# Shaping a minibinder for a ribosomal RNA methyltransferase

The target is ribosomal RNA large subunit methyltransferase H from Granulosicoccus sp.

Target sequence: MQVGIYAIGRKMPGWVNHACDDYTRRLPRRWQTTVREFTQARGDNSQTILSREADALLAAIPEKAHVVMLDSSGSQWSTEELASQLNRWQQLGRNLIFLVGGAEGLHVRCGEQANEIWSLSRLTFPHPLARVILLEQLYRAQSLNDNHPYHRG

Starting minibinder: GSYSEKKVKFIKEMIKEMPEFLSEHSSDEIEGRFEYILDFLMEDFPPEEKEKLMNEFKELVEKYR

The two are predicted to dock like this:
Amino acid sequence: MQVGIYAIGRKMPGWVNHACDDYTRRLPRRWQTTVREFTQARGDNSQTILSREADALLAAIPEKAHVVMLDSSGSQWSTEELASQLNRWQQLGRNLIFLVGGAEGLHVRCGEQANEIWSLSRLTFPHPLARVILLEQLYRAQSLNDNHPYHRG
Amino acid sequence: GSYSEKKVKFIKEMIKEMPEFLSEHSSDEIEGRFEYILDFLMEDFPPEEKEKLMNEFKELVEKYR
């Protein structure tokens, strides 16, 4: 399973890039986790912006990828539930792609292509923070799997 | 991450950028996640420097409440 994080937004603050690099290095090497940045689109309104961003994101998704969209409307998972999802995703043997929207979120077409829709929190996050929290959550969930497959101890 | 002058500079930038945004959109959950991320990024920092920077973050957060 190779992991790609497709995130809207370039020229992130240095601390965002540093945090993403730190978490990526702590994830399993076999995942070859990468953050791929996509340019924030321009447009007269949110729907035009979101549609253009969706075009770029969806065109980049590898064939037969397993797609997880990050959106506030999605399911909320505990660390233990995310750990179970990671085990299931690893057994699929597909590329795992996370879609991370910009300030305006993601177009509905992204959700139509997604296999799951996941909400990181009930709260709205600052746009640059979402990718950092995603990586942090993946690290915590995988650490749980590495230390405790069925029993805590 | 290793301790360096460049990393200290980035941590200070993070601390300066977060509190105003947190005052508009934050809850205790979001603040706690920032604290966790800061703690993680500074794991190799001298304990005194880490405490100083974390206190700077917390003081700025209180200023915007």

All structures here are computed rather than measured, as is every verdict on whether an edit strengthens, weakens or maintains binding.

## Charged contacts and their neighbours

What does K7R/Y36R do to the starting design? It comes out ahead in the prediction, gaining a credible binding pose where there was none. Binder R7, in helix 1, forms a salt bridge with target D22, and R36, in helix 2, forms one with target E136. These pairings may outweigh the nearby positive charges of target R25 and R140. The mutant becomes the template, the best design so far and the basis for further edits.

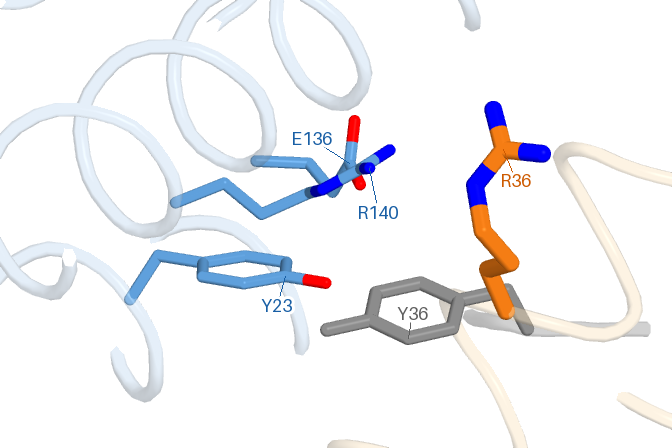
Y36R beside target Y23, E136 and R140, with the old side chain gray, the new one orange and target residues blue. In every panel, a dashed line is a polar contact in that particular model; the text follows the consensus of the predictions, so the two can differ.

How does E29Q/L41R fare? It ranks far lower, with no reliable pose. In the template, E29 hydrogen-bonds to target S121 and L41 rests against target A19 and D22. A long, charged arginine may fit poorly there, though either edit could be responsible.

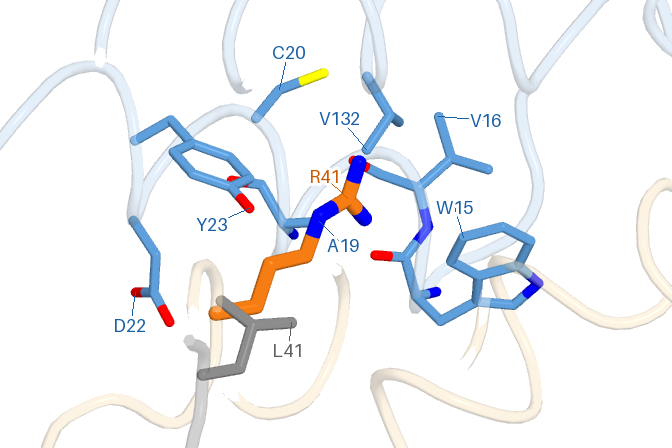
L41R overlaid on the template's pose, near target W15, A19, D22 and Y23.

What about F10Q/L41I? Predicted affinity falls sharply, and the pose becomes uncertain. Glutamine removes the binder ring lying against target W15 and H18, while isoleucine changes the shape presented to target A19 and D22.

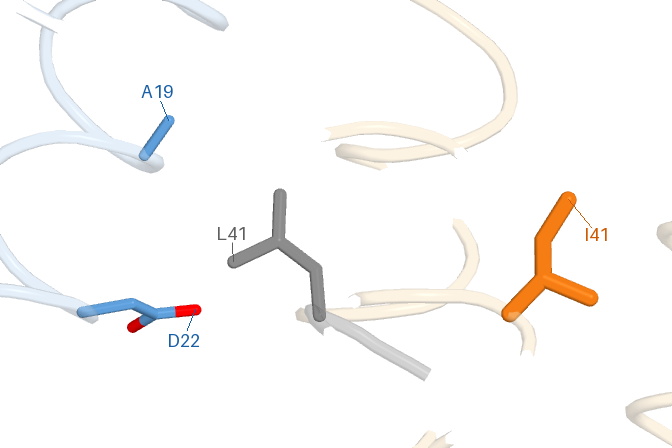
L41I placed on the template's pose beside target A19 and D22.

Does E17A/R33M change the picture? Yes, it is expected to help. Binder A17 gives up a hydrogen bond to target W15 and only grazes the ring. Binder M33 loses arginine's hydrogen bond to the target L120 backbone and its contact with F125, but stays against I133, a nonpolar surface that plausibly prefers an uncharged partner. Elsewhere, binder F40 gains a backbone hydrogen bond to target R26, and binder R7 loses its salt bridge. Both edits join the template.

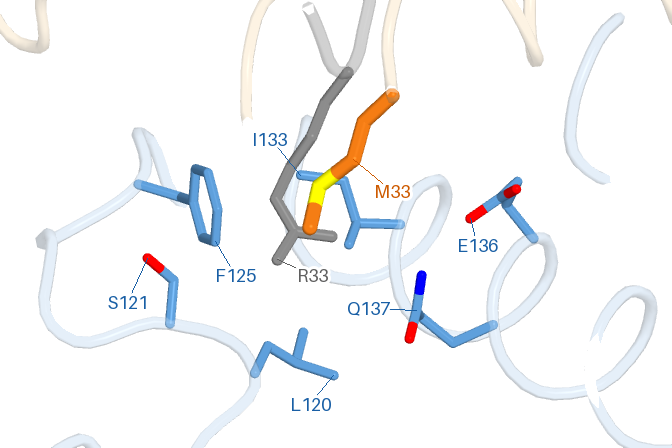
R33M among target L120, F125, I133 and E136.

What happens with M18F/E43N? The mutant falls far behind in the prediction and cannot be placed with confidence. Binder M18 touches target W15, where a rigid ring may be harder to accommodate. Asparagine also removes the charge that pairs binder E43 with target R26.

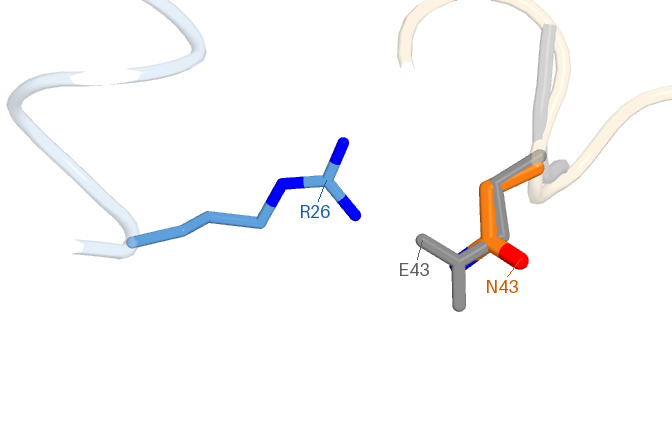
E43N overlaid on the template's pose next to target R26.

## Binder positions 40 and 41

What does F40L do alone? It ranks far lower and has no dependable pose. The template's F40 nestles among target D22, Y23, R26 and Y139. Leucine is also hydrophobic, so the broad, flat shape of the ring probably matters.

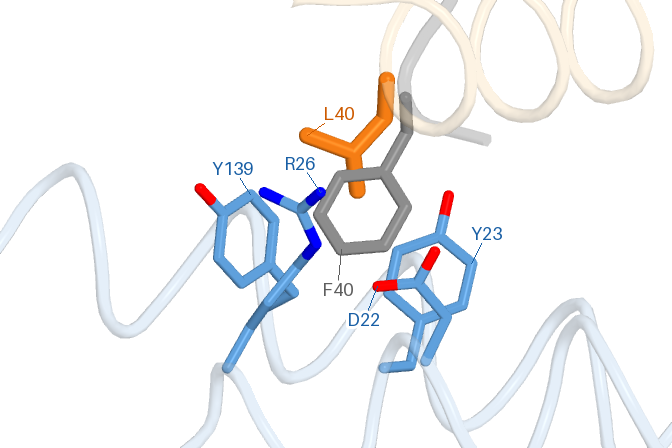
F40L among target D22, Y23, R26 and Y139.

And L41W alone? Predicted affinity drops steeply, again without a clear pose. Binder L41 lies against the target helix at A19 and D22, where there may be too little room for tryptophan.

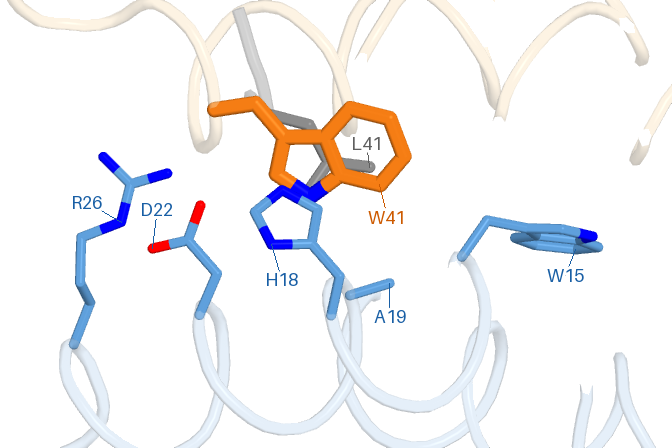
L41W placed on the template's pose near target H18, A19 and D22.

How does the combination F10N/F40L compare? It ranks lower than the template, though a pose survives. Binder N10 keeps target H18 but loses G14 and W15, while binder L40 loses target D22. Both smaller side chains cover less surface, but the contacts do not explain why the pair suffers less than F40L alone.

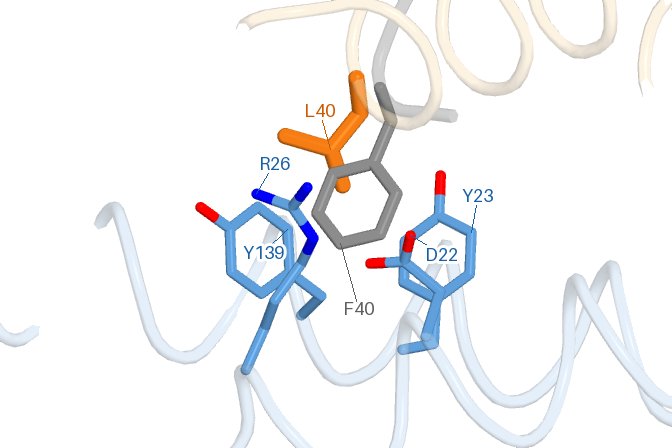
F40L in the double mutant, with target D22, Y23, R26 and Y139.

## The N-terminus and the start of helix 2

What comes of G1S? Predicted affinity rises, and the edit is kept. Neither residue at this end of the binder touches the target consistently, so there is no direct explanation. Elsewhere, binder F21 regains target W15, binder E29 engages target S121 and L123, and binder H25 leaves L123.

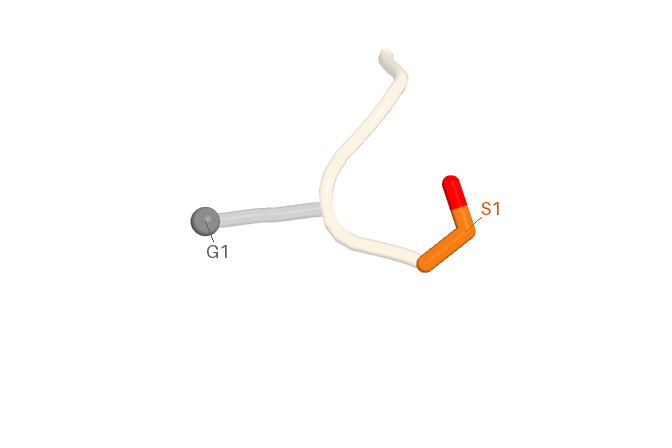
G1S with the old binder laid onto the new pose and no target residue close enough to draw.

Where does S27N land? Far behind the template in the prediction. Binder N27 leans on target L123, which serine only brushed, but binder E29 loses target S121 and L123, and binder M33 loses target F125. The added contact may displace more useful ones.

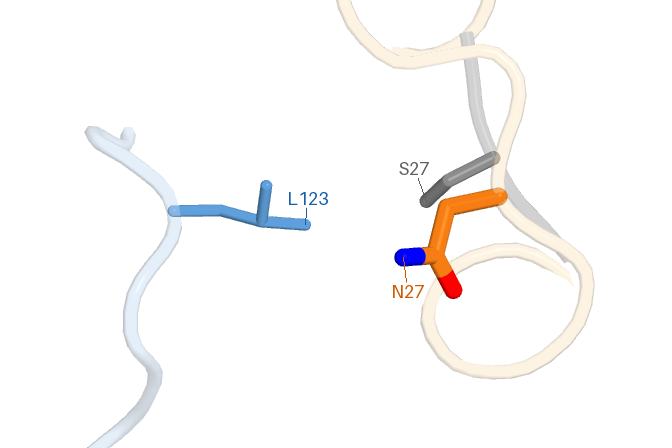
S27N beside target L123.

## The binding faces of helices 1 and 2

What is the effect of M14L/I37T? It is expected to hurt badly, and no convincing pose emerges. The template's M14 touches target W15, and its I37 meets target V132 and E136. Smaller, polar threonine may cover that patch poorly, although the branched leucine could also contribute.

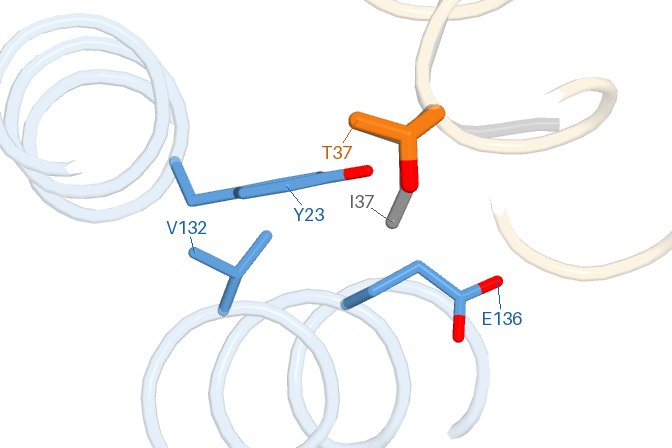
I37T near target Y23, V132 and E136.

How does E13M/F40Y rank? Far lower, with its placement unresolved. Binder E13 lies along target W15, and methionine removes its charge. Tyrosine adds a hydroxyl at binder position 40, which may lack room or a partner near target Y23 and Y139.

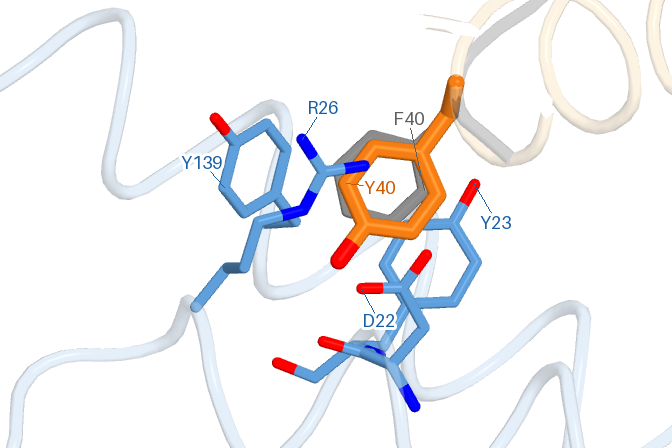
F40Y overlaid on the template's pose among target D22, Y23, R26 and Y139.

What about E13D/F34M? Predicted affinity falls a long way. Binder D13 still touches target W15, and binder M34 keeps target L129 while adding I133. The cost may lie elsewhere: binder E29 loses target S121 and L123, and the binder F40 backbone loses its hydrogen bond to target R26.

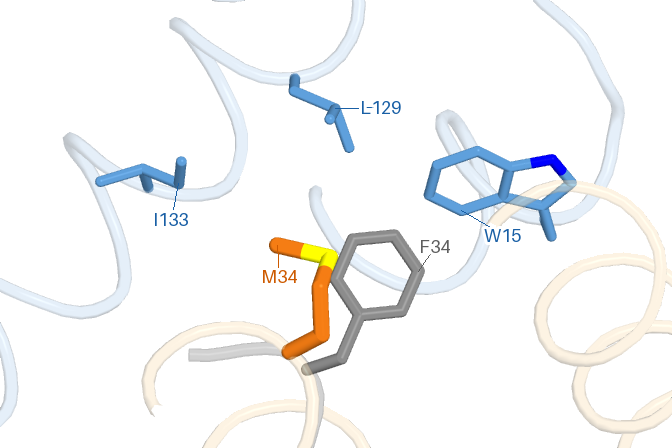
F34M with target W15, L129 and I133.

What does pairing F40Y/L41I produce? A mutant that ranks far lower and lacks a trustworthy pose. It alters both the binder ring beside target Y23 and Y139 and the leucine against target H18, A19 and D22. Each edit has now appeared in two large setbacks, suggesting a shape-sensitive site, though neither is tested alone.

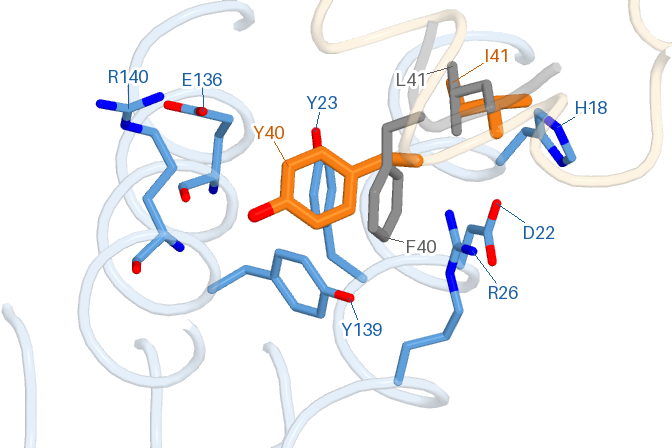
F40Y/L41I placed on the template's pose near target H18, D22, Y23, R26 and Y139.

## Around target L123, W15 and R26

How does S27A/E29D do? It comes out far behind in the prediction, with no settled pose. Binder S27 hardly reaches the target, whereas E29 hydrogen-bonds to target S121 and touches L123. Aspartate keeps the charge but may be too short for those contacts.

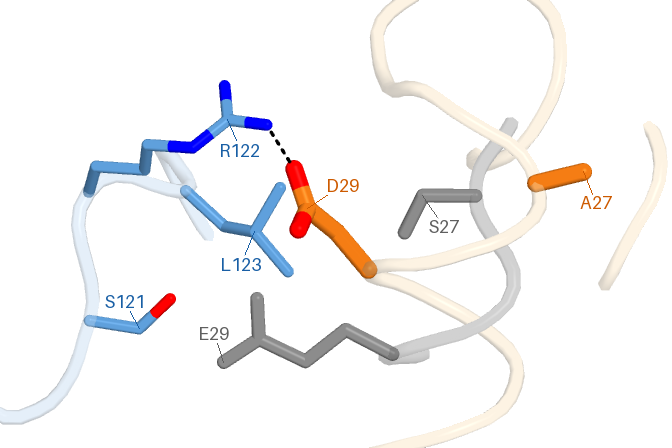
S27A/E29D beside target S121, R122 and L123.

What does F10E do? It is expected to hurt greatly. The binder's ring covers target G14, W15 and H18, while glutamate only skims H18. Binder E13 and F21 also lose target W15, and binder H25 loses its hydrogen bond to the target T124 backbone. A restored salt bridge from binder R7 to target D22 apparently cannot compensate.

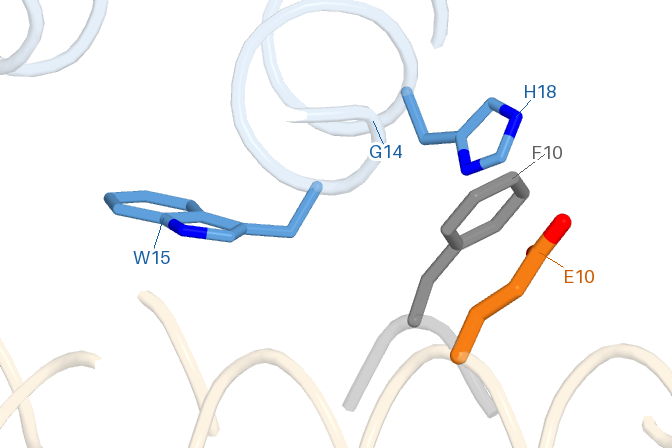
F10E next to target G14, W15 and H18.

And F10Y/H25N? This mutant ranks higher and becomes the template. Binder Y10 preserves the contacts with target G14, W15 and H18, consistent with a preference for an aromatic ring. Binder N25 gives up target T124 and P126 and just brushes L123, while binder S26 settles against L123. The gain cannot be assigned to either edit alone.

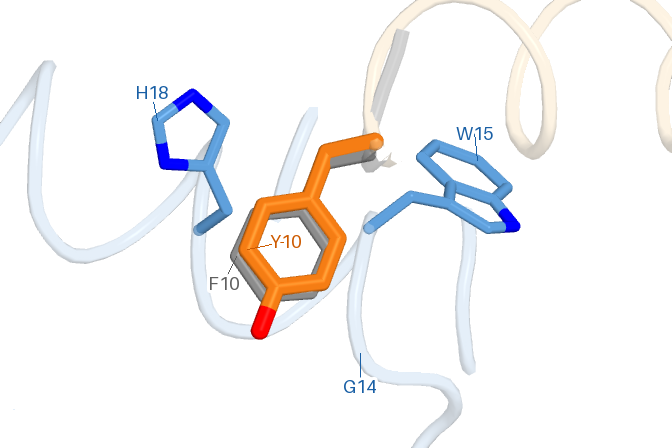
F10Y next to target G14, W15 and H18.

What follows from E24K/E43A? Predicted affinity plunges, and the pose is no longer well defined. Alanine removes the salt bridge from binder E43 to target R26. Binder E24 has no lasting target contact, so any effect of reversing its charge would presumably be indirect.

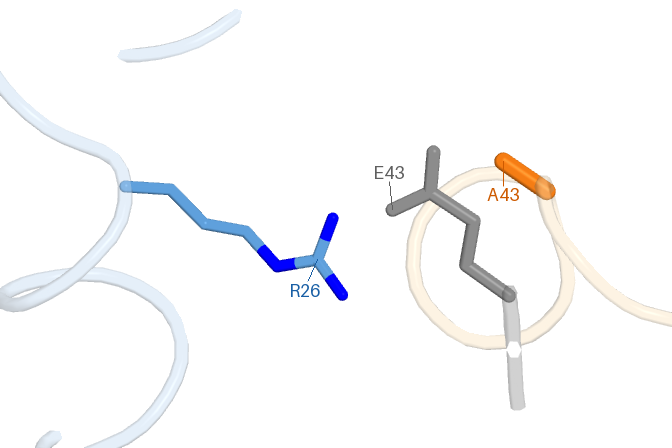
E43A beside target R26.

How does I30V/E43A compare? It ranks about level with the template, which stays unchanged. Binder V30 loses isoleucine's contacts with target L123 and F125, and binder A43 scarcely reaches target R26. The salt bridge thus looks dispensable here, pointing to E24K, alone or in combination, as the previous mutant's problem.

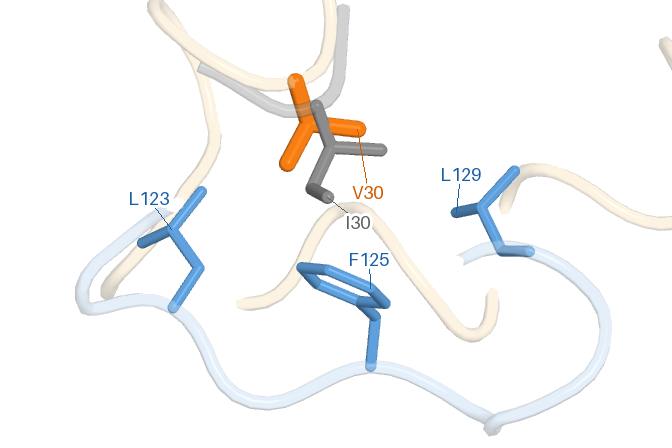
I30V near target L123, F125 and L129.

## The whole interface

The best design carries G1S/K7R/F10Y/E17A/H25N/R33M/Y36R. It ranks far above the start and has a confidently predicted interface.

Final sequence: SSYSEKRVKYIKEMIKAMPEFLSENSSDEIEGMFERILDFLMEDFPPEEKEKLMNEFKELVEKYR

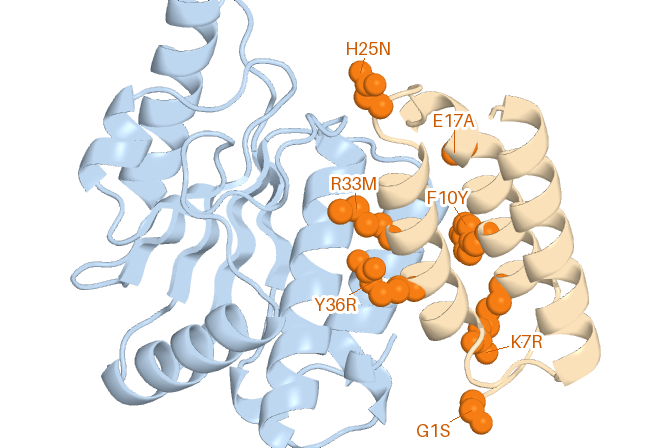
The final complex, with the target pale blue, the binder pale orange and side chains that differ from the start as orange spheres.

The predictions favor a largely nonpolar face built from two binder helices. On helix 1, they favor phenylalanine or tyrosine at position 10, covering target G14, W15 and H18, with binder E13, M14, A17 and F21 gathered around the same tryptophan. On helix 2, the clearest preferences are phenylalanine at 40, against target Y23, R26 and Y139, and leucine at 41, against target A19 and D22. Binder M33, F34 and I37 extend this surface over target F125, L129, V132 and I133, though their evidence comes from paired edits.

Among polar contacts, the favored design pairs binder R36 with target E136 and binder E29 with target S121. Salt bridges from binder positions 7 and 43 appear less important.

The predictions argue against nonaromatic polar residues at binder position 10, asparagine at 27 and extra bulk at 41. They also discourage trusting a swap because it looks conservative: at position 40, even one hydrophobic side chain for another carries a large predicted cost.